Biochemist: Which surface of the target does the binder cover?

Structural biologist: The target is an antitoxin SocA-like Panacea domain-containing protein. The binder, a nanobody, covers a patch of loops and neighbouring helices rich in charged side chains. All structures and outcomes here come from a prediction model rather than measurement, so real binding may differ.

Biochemist: The target sequence is: MKTIDQILKIKAVVLYILKAFPEGVDYIHLFKVMYFAQQDQLKEYGLPIMYDTFVARKHGPVPALTYKVLRGIEGKADLSSPELKDFADSLNIAISQDGHQLVLASKNAECDMDELSVADVKMLNKWIEKCKDVESFDLSDKSHEDRAWKRAKRQADKTGEDSKITMYDMAAAAGASKDMLCVIRDRQSVQKALSWI

The starting nanobody is: ELQLVESGGGLVQAGGSLTVSCAASGRSISDYALAWSRQAPGKERELVAGIKGGGVTLYADTVKGRFTISRDNAKNTLYLQMNSLKPEDTAMYYCAAADDPPLLDMADYDYWGQGTQVTVSG

In silico complex, binder last:
Amino acid sequence: MKTIDQILKIKAVVLYILKAFPEGVDYIHLFKVMYFAQQDQLKEYGLPIMYDTFVARKHGPVPALTYKVLRGIEGKADLSSPELKDFADSLNIAISQDGHQLVLASKNAECDMDELSVADVKMLNKWIEKCKDVESFDLSDKSHEDRAWKRAKRQADKTGEDSKITMYDMAAAAGASKDMLCVIRDRQSVQKALSWI
Amino acid sequence: ELQLVESGGGLVQAGGSLTVSCAASGRSISDYALAWSRQAPGKERELVAGIKGGGVTLYADTVKGRFTISRDNAKNTLYLQMNSLKPEDTAMYYCAAADDPPLLDMADYDYWGQGTQVTVSG
Repeated sequence: MKTIDQILKIKAVVLYILKAFPEGVDYIHLFKVMYFAQQDQLKEYGLPIMYDTFVARKHGPVPALTYKVLRGIEGKADLSSPELKDFADSLNIAISQDGHQLVLASKNAECDMDELSVADVKMLNKWIEKCKDVESFDLSDKSHEDRAWKRAKRQADKTGEDSKITMYDMAAAAGASKDMLCVIRDRQSVQKALSWI
Repeated sequence: ELQLVESGGGLVQAGGSLTVSCAASGRSISDYALAWSRQAPGKERELVAGIKGGGVTLYADTVKGRFTISRDNAKNTLYLQMNSLKPEDTAMYYCAAADDPPLLDMADYDYWGQGTQVTVSG
């Protein structure tokens, strides 16, 4: 099933990142590793790591499905869908308060490495290393320099609703070649025809 | 830390008007998007209005045209002007705040008040 394959991949990505942060990770670090790795993957290979939709928020790009599930684990979102409730439960993560920030830690969840390609792992490792020693607000500021975020954030500020950061715009902002952008555009057209979010 | 306290609720006749207020302390509301939600007896809580720091507003269809959300950053206060009130508007009204939510998405609000009761008779 298309939705279950989406969830399994996002789960593997999140748990892979959490393993690299044994003391826990804040939302900004988690989301920026996810975003920058996805962006770099699209630039280099024309394919995403995961099929979560990134939206533009004040502190940078946010993966909407992942964030909703995490808010459900906090008790602040309704996860009445069986698929989302099962996803939240299967993450097996704890969320705790550390000052003014929430920190995510894996309790005893295992990452399914069969969901991650060699290319996926290389991109995740690259961006984990680049982000782990950067302060959260500095990661947020770095993401504000991204043209893809800027475009979507302007639209979100105008409407009061979330605005999606497209895979095309992510790749373009990272400097993908014109040929690669054509490939990504063609794939986005197929995804829209299948009502893929 | 941002704290929110609602006031101004009460009993009002159908067709009447009422303004509820939300006083903020600990932090300036200028940094936040703000919203009003309500919970009627036996019903789930729902967002009815939201306002961004820049003044952009959104309303739920059930209140559009009757309710007006506004903010006074100098007084650190959020308002909801409710006109043409109906018995169906009877609810506990809660204000909420978050850094940058989609305005009508309950899951994205971090700070909540304790509520003020509005009862519409008739």

Numbering runs sequentially along each chain, without an antibody scheme. With this nanobody as the reference, what does D to L at both positions 100 and 108 do?

Structural biologist: In CDR3, D100 hydrogen-bonds to the backbone of target K58 and forms a salt bridge with target K153, while D108 pairs with target R57. The variant is predicted to bind far worse and has no reliable placement. Leucine cannot make those polar contacts, though either mutation could be responsible.

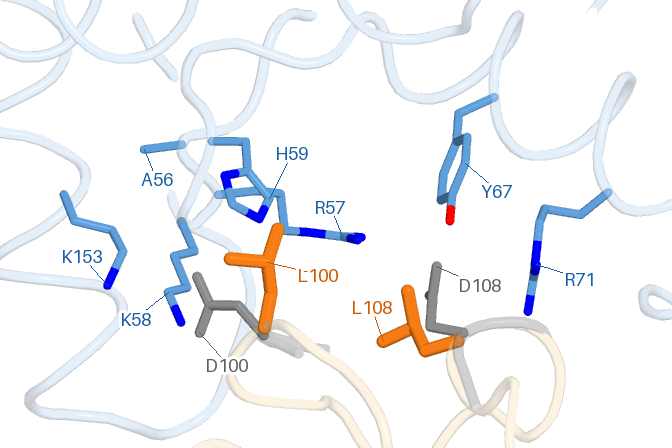
D to L at positions 100 and 108, laid onto the reference pose, with old side chains gray, new ones orange and target residues, including R57, K58 and K153, blue. Only one of the repeated predictions is pictured each time, with dashes for its possible hydrogen bonds; some don't hold up in repeat predictions, and the text doesn't count them.

Biochemist: What about P to G at position 101?

Structural biologist: This CDR3 proline only grazes target G160. Predicted affinity increases, and the variant becomes the reference. Glycine itself makes little contact, but binder D31 gains a backbone hydrogen bond to target K58 and binder K52 a salt bridge to target D157, while binder D99 loses its bridge to K58. A more flexible loop may let the interface settle differently.

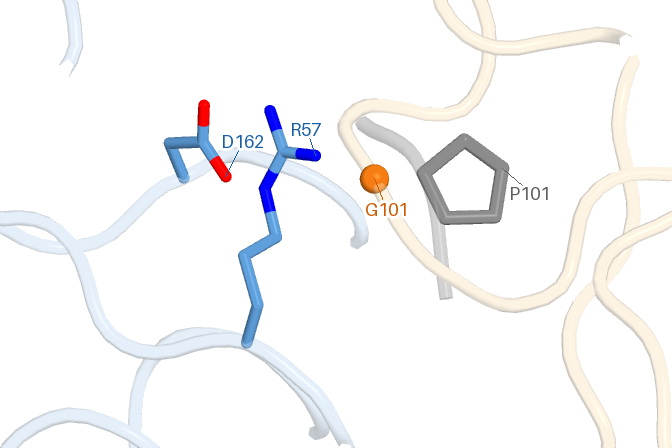
P to G at position 101, with target R57 and D162.

Biochemist: And L to G at position 58?

Structural biologist: L58, in CDR2, rests against target G160. The mutation is expected to hurt, so leucine stays. Glycine makes no lasting contact, binder V56 leaves target K158, and binder K52 loses its salt bridge. The leucine probably steadies this side of the interface.

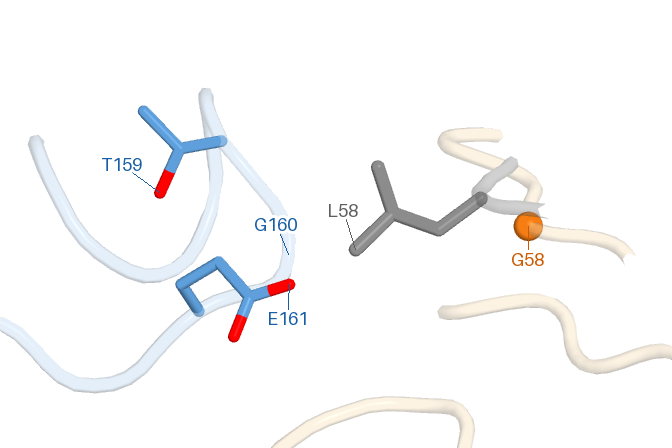
L to G at position 58, with target T159, G160 and E161.

Biochemist: How does D to G at position 100 fare?

Structural biologist: Besides its bonds to target K58 and K153, the aspartate lies against target R57. Replacing it is predicted to be highly deleterious, and no dependable pose emerges. This single mutation suggests that the side chain anchors CDR3, despite the like charge of target D157 nearby.

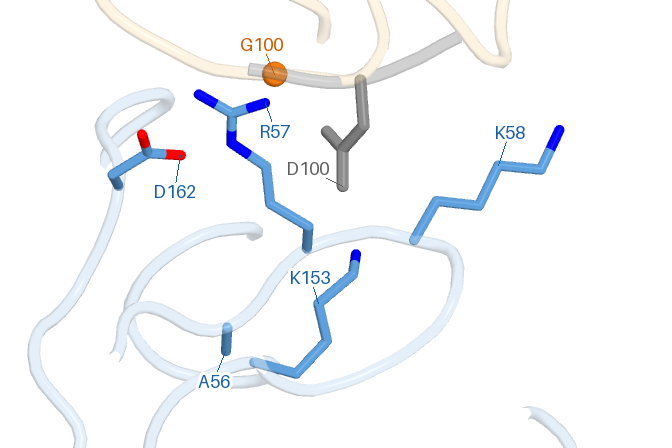
D to G at position 100, with target R57, K58 and K153.

Biochemist: What happens with L to Y at position 103?

Structural biologist: L103, in CDR3, presses against target G160, and their backbones share a hydrogen bond. Predicted affinity decreases sharply, with no convincing arrangement of the complex. A target glycine allows a close approach, which the larger ring may obstruct.

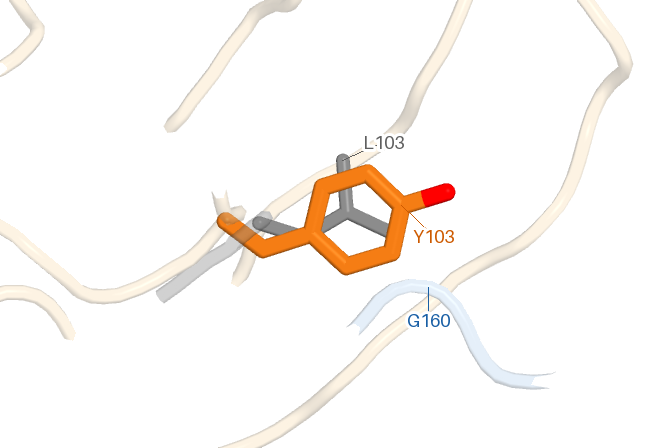
L to Y at position 103, with target G160.

Biochemist: And D to S at position 31?

Structural biologist: D31, in CDR1, hydrogen-bonds through its backbone to target K58. The mutation is predicted to be neutral and is not kept. Serine only brushes K58, and binder D99 regains its salt bridge there as binder K52 loses the one to target D157. These shifts may cancel.

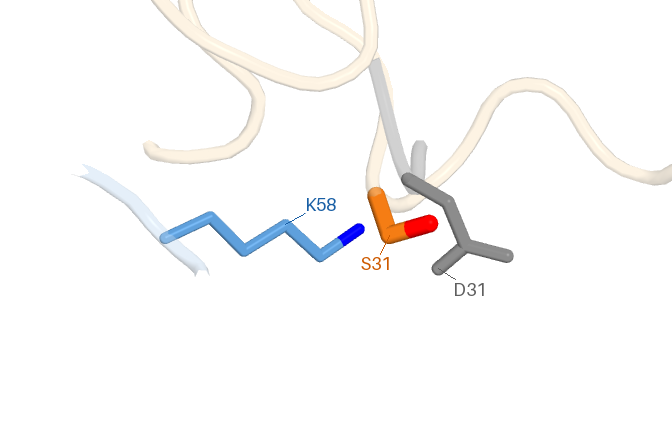
D to S at position 31, with target K58.

Biochemist: What about G to S at position 101 with A to G at position 107?

Structural biologist: G101 lightly touches target R57, G160 and D162. A107, also in CDR3, sits against target A77, with its backbone bonded to target R71. The pair is predicted to be tolerated without gain, so the reference stands. Both new residues make only glancing contact. Binder P102 now leans on target R57, perhaps offsetting the bonds that binder D31 and K52 lose.

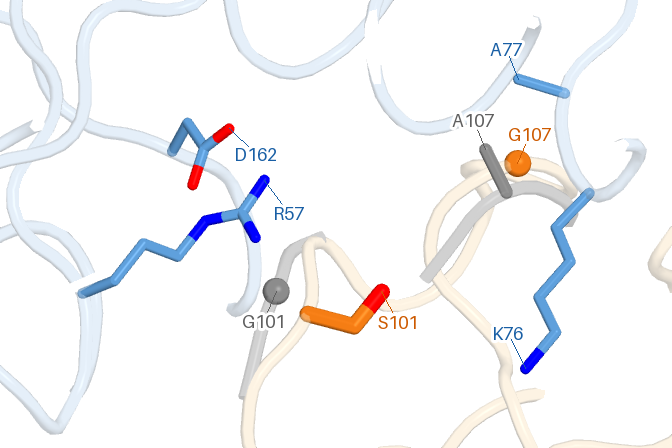
G to S at position 101 and A to G at position 107, with target R57, K76, A77 and D162.

Biochemist: And L to Y at position 58 with A to Y at position 107?

Structural biologist: The old residues lie against target G160 and A77, respectively. This variant is predicted to bind much worse and cannot be placed with confidence. Either ring could be too bulky for its site.

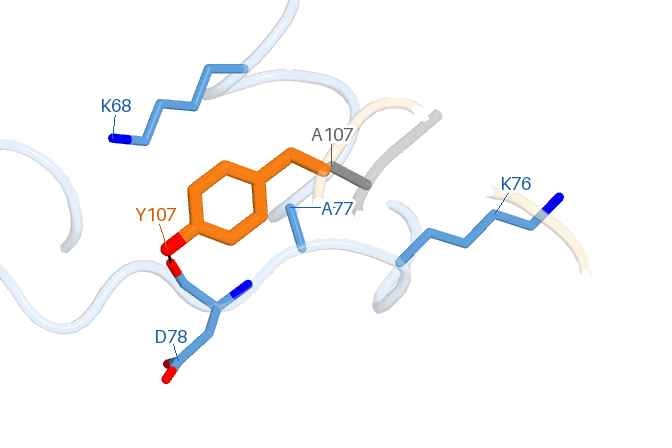
A to Y at position 107, with target K68, K76, A77 and D78.

Biochemist: What comes of L to H at position 58 with D to Q at position 110?

Structural biologist: L58 covers target G160, and D110, in CDR3, forms salt bridges with target R71 and K76. Together the mutations are predicted to be severely damaging, leaving no trustworthy pose. The cause could be the lost charge, poorer packing by polar histidine, or both.

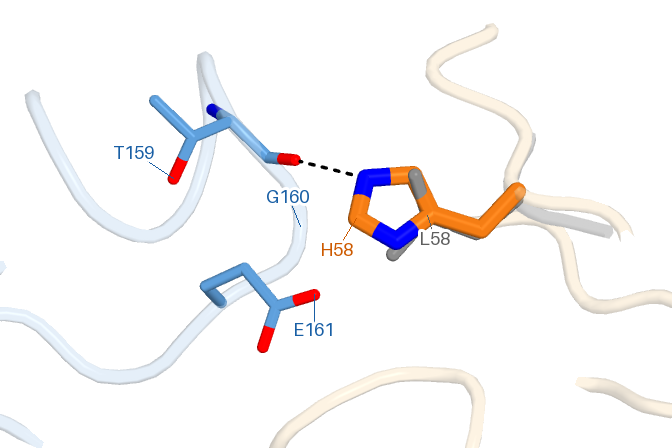
L to H at position 58, with target T159, G160 and E161.

Biochemist: How about D to W at position 100?

Structural biologist: The aspartate links the target's K58 backbone and K153 side chain. Tryptophan is expected to hurt badly, and the pose becomes uncertain. Since glycine fares similarly, the site likely needs aspartate's compact shape and charge, which bulk cannot replace.

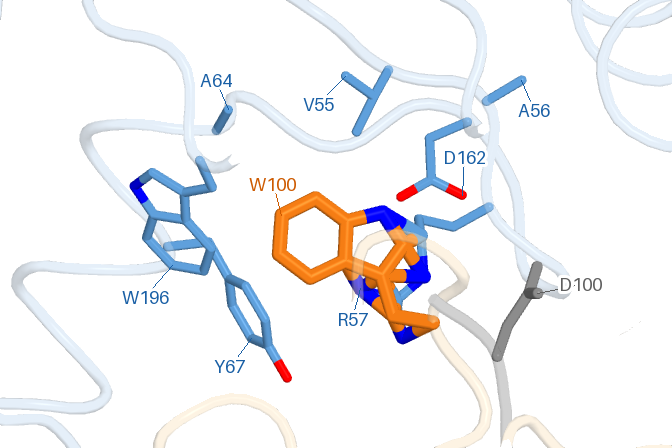
D to W at position 100, with target residues including R57, Y67 and D162.

Biochemist: And K to R at position 52?

Structural biologist: K52, in CDR2, touches target G160 and pairs with target D157, close to the positive target K153. Predicted affinity decreases greatly, and no clear binding mode remains. The charge is unchanged, so arginine's broader end group may fit poorly here.

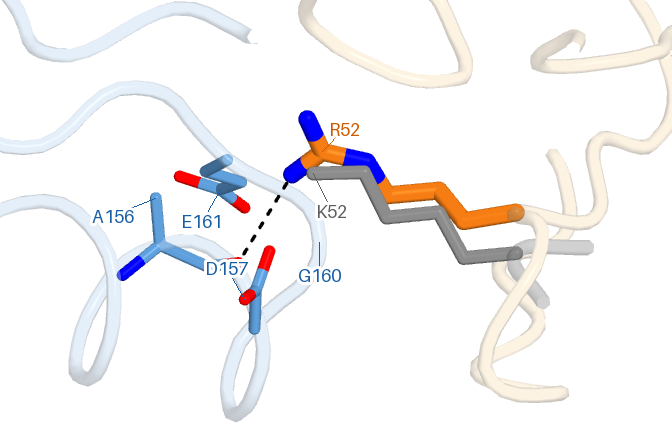
K to R at position 52, with target A156, D157, G160 and E161.

Biochemist: What about D to E at position 99 with A to D at position 107?

Structural biologist: D99, in CDR3, only skims target K58 and H59, while A107 contacts target R71 and A77. The pair is predicted to be beneficial, and this variant becomes the reference. E99 hydrogen-bonds to H59, and D107 keeps alanine's contacts while adding a salt bridge to target K68, though binder K52 loses its bridge to target D157. Longer reach and added charge may both contribute.

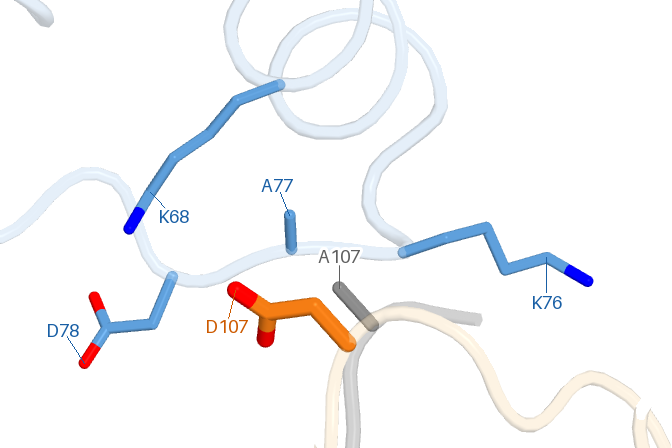
A to D at position 107, with target K68, K76, A77 and D78.

Biochemist: And D to Q at position 100 with P to H at position 102?

Structural biologist: D100 engages target R57, K58 and K153, and P102, in the same loop, rests on target D162. The combination is predicted to be strongly deleterious, with no credible pose. Losing the aspartate could explain that alone, so histidine's effect remains unknown.

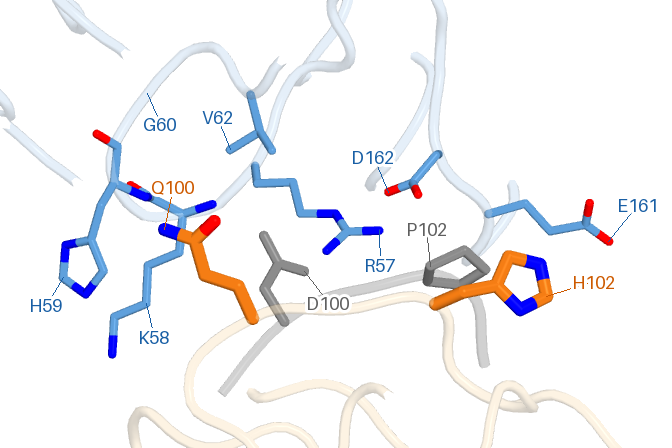
D to Q at position 100 and P to H at position 102, with target residues including R57, K58 and D162.

Biochemist: What does L to T at position 58 do alongside E to Y at position 99?

Structural biologist: L58 now lies against target G160 and E161, and E99 bonds to target H59. The variant is predicted to bind far worse, and its placement is unresolved. Threonine may be too short to pack, or tyrosine may disrupt the bond to H59.

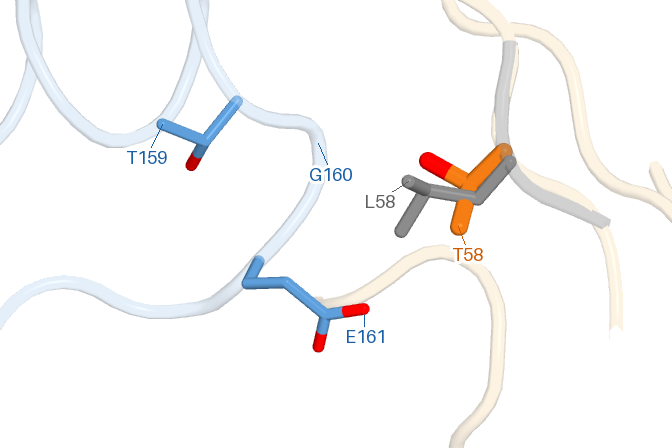
L to T at position 58, with target T159, G160 and E161.

Biochemist: And K to N at position 52 with D to N at position 108?

Structural biologist: K52 touches target G160 near the like-charged target K153, and D108 pairs with target R57. These mutations are predicted to be highly advantageous, and both are kept. N52 hydrogen-bonds to the backbone of target D157, the N108 backbone bonds to target R71, and binder D107 gains a bond to the backbone of target D78. Relieving repulsion near K153 may help, but neither mutation can be credited alone.

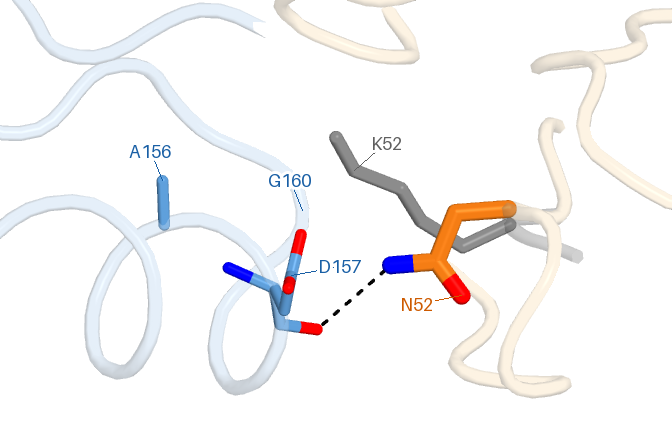
K to N at position 52, with target A156, D157 and G160.

Biochemist: Which design ranks best overall?

Structural biologist: That variant, which is predicted to bind far better than the start. It carries K to N at position 52, D to E at position 99, P to G at position 101, A to D at position 107 and D to N at position 108.

Its sequence is: ELQLVESGGGLVQAGGSLTVSCAASGRSISDYALAWSRQAPGKERELVAGINGGGVTLYADTVKGRFTISRDNAKNTLYLQMNSLKPEDTAMYYCAAAEDGPLLDMDNYDYWGQGTQVTVSG

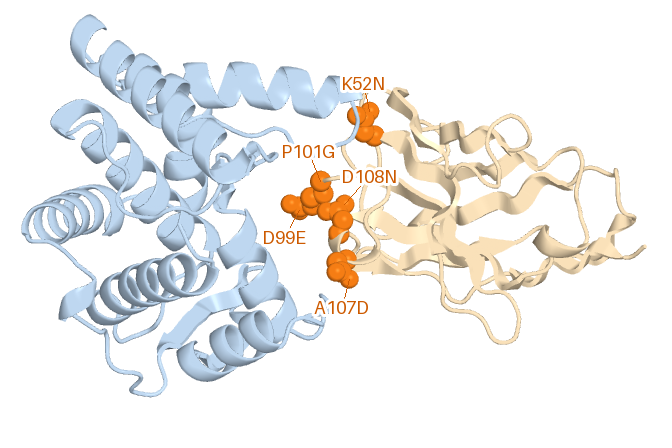
The final complex, with the target pale blue, the binder pale orange and side chains that differ from the start as orange spheres.

Biochemist: So what does this target want from a binder?

Structural biologist: The predictions favor an acidic CDR3 against the target's basic residues. The clearest case is binder D100, which joins the target's K58 backbone and K153; every variant replacing it is predicted to bind far worse. Binder D110 pairs with target R71 and K76, E99 reaches target H59, and D107 and N108 offer backbone bonds to target R71, although the evidence for these comes from paired mutations. The salt bridge from position 108 appears dispensable.

Around target G160, they favor leucines at binder positions 58 and 103, with a small, neutral hydrogen-bonding residue at 52, seen only together with N108. Glycine is preferred over proline at 101, where serine seems tolerated alongside G107, and position 31 accepts aspartate or serine.

The predictions argue against arginine at binder position 52, tyrosine at 103 and removing the side chain at 58. Every variant adding an aromatic ring is also predicted to bind far worse, though often with a second mutation, so this surface appears to suit well-placed polar groups and modest aliphatic packing.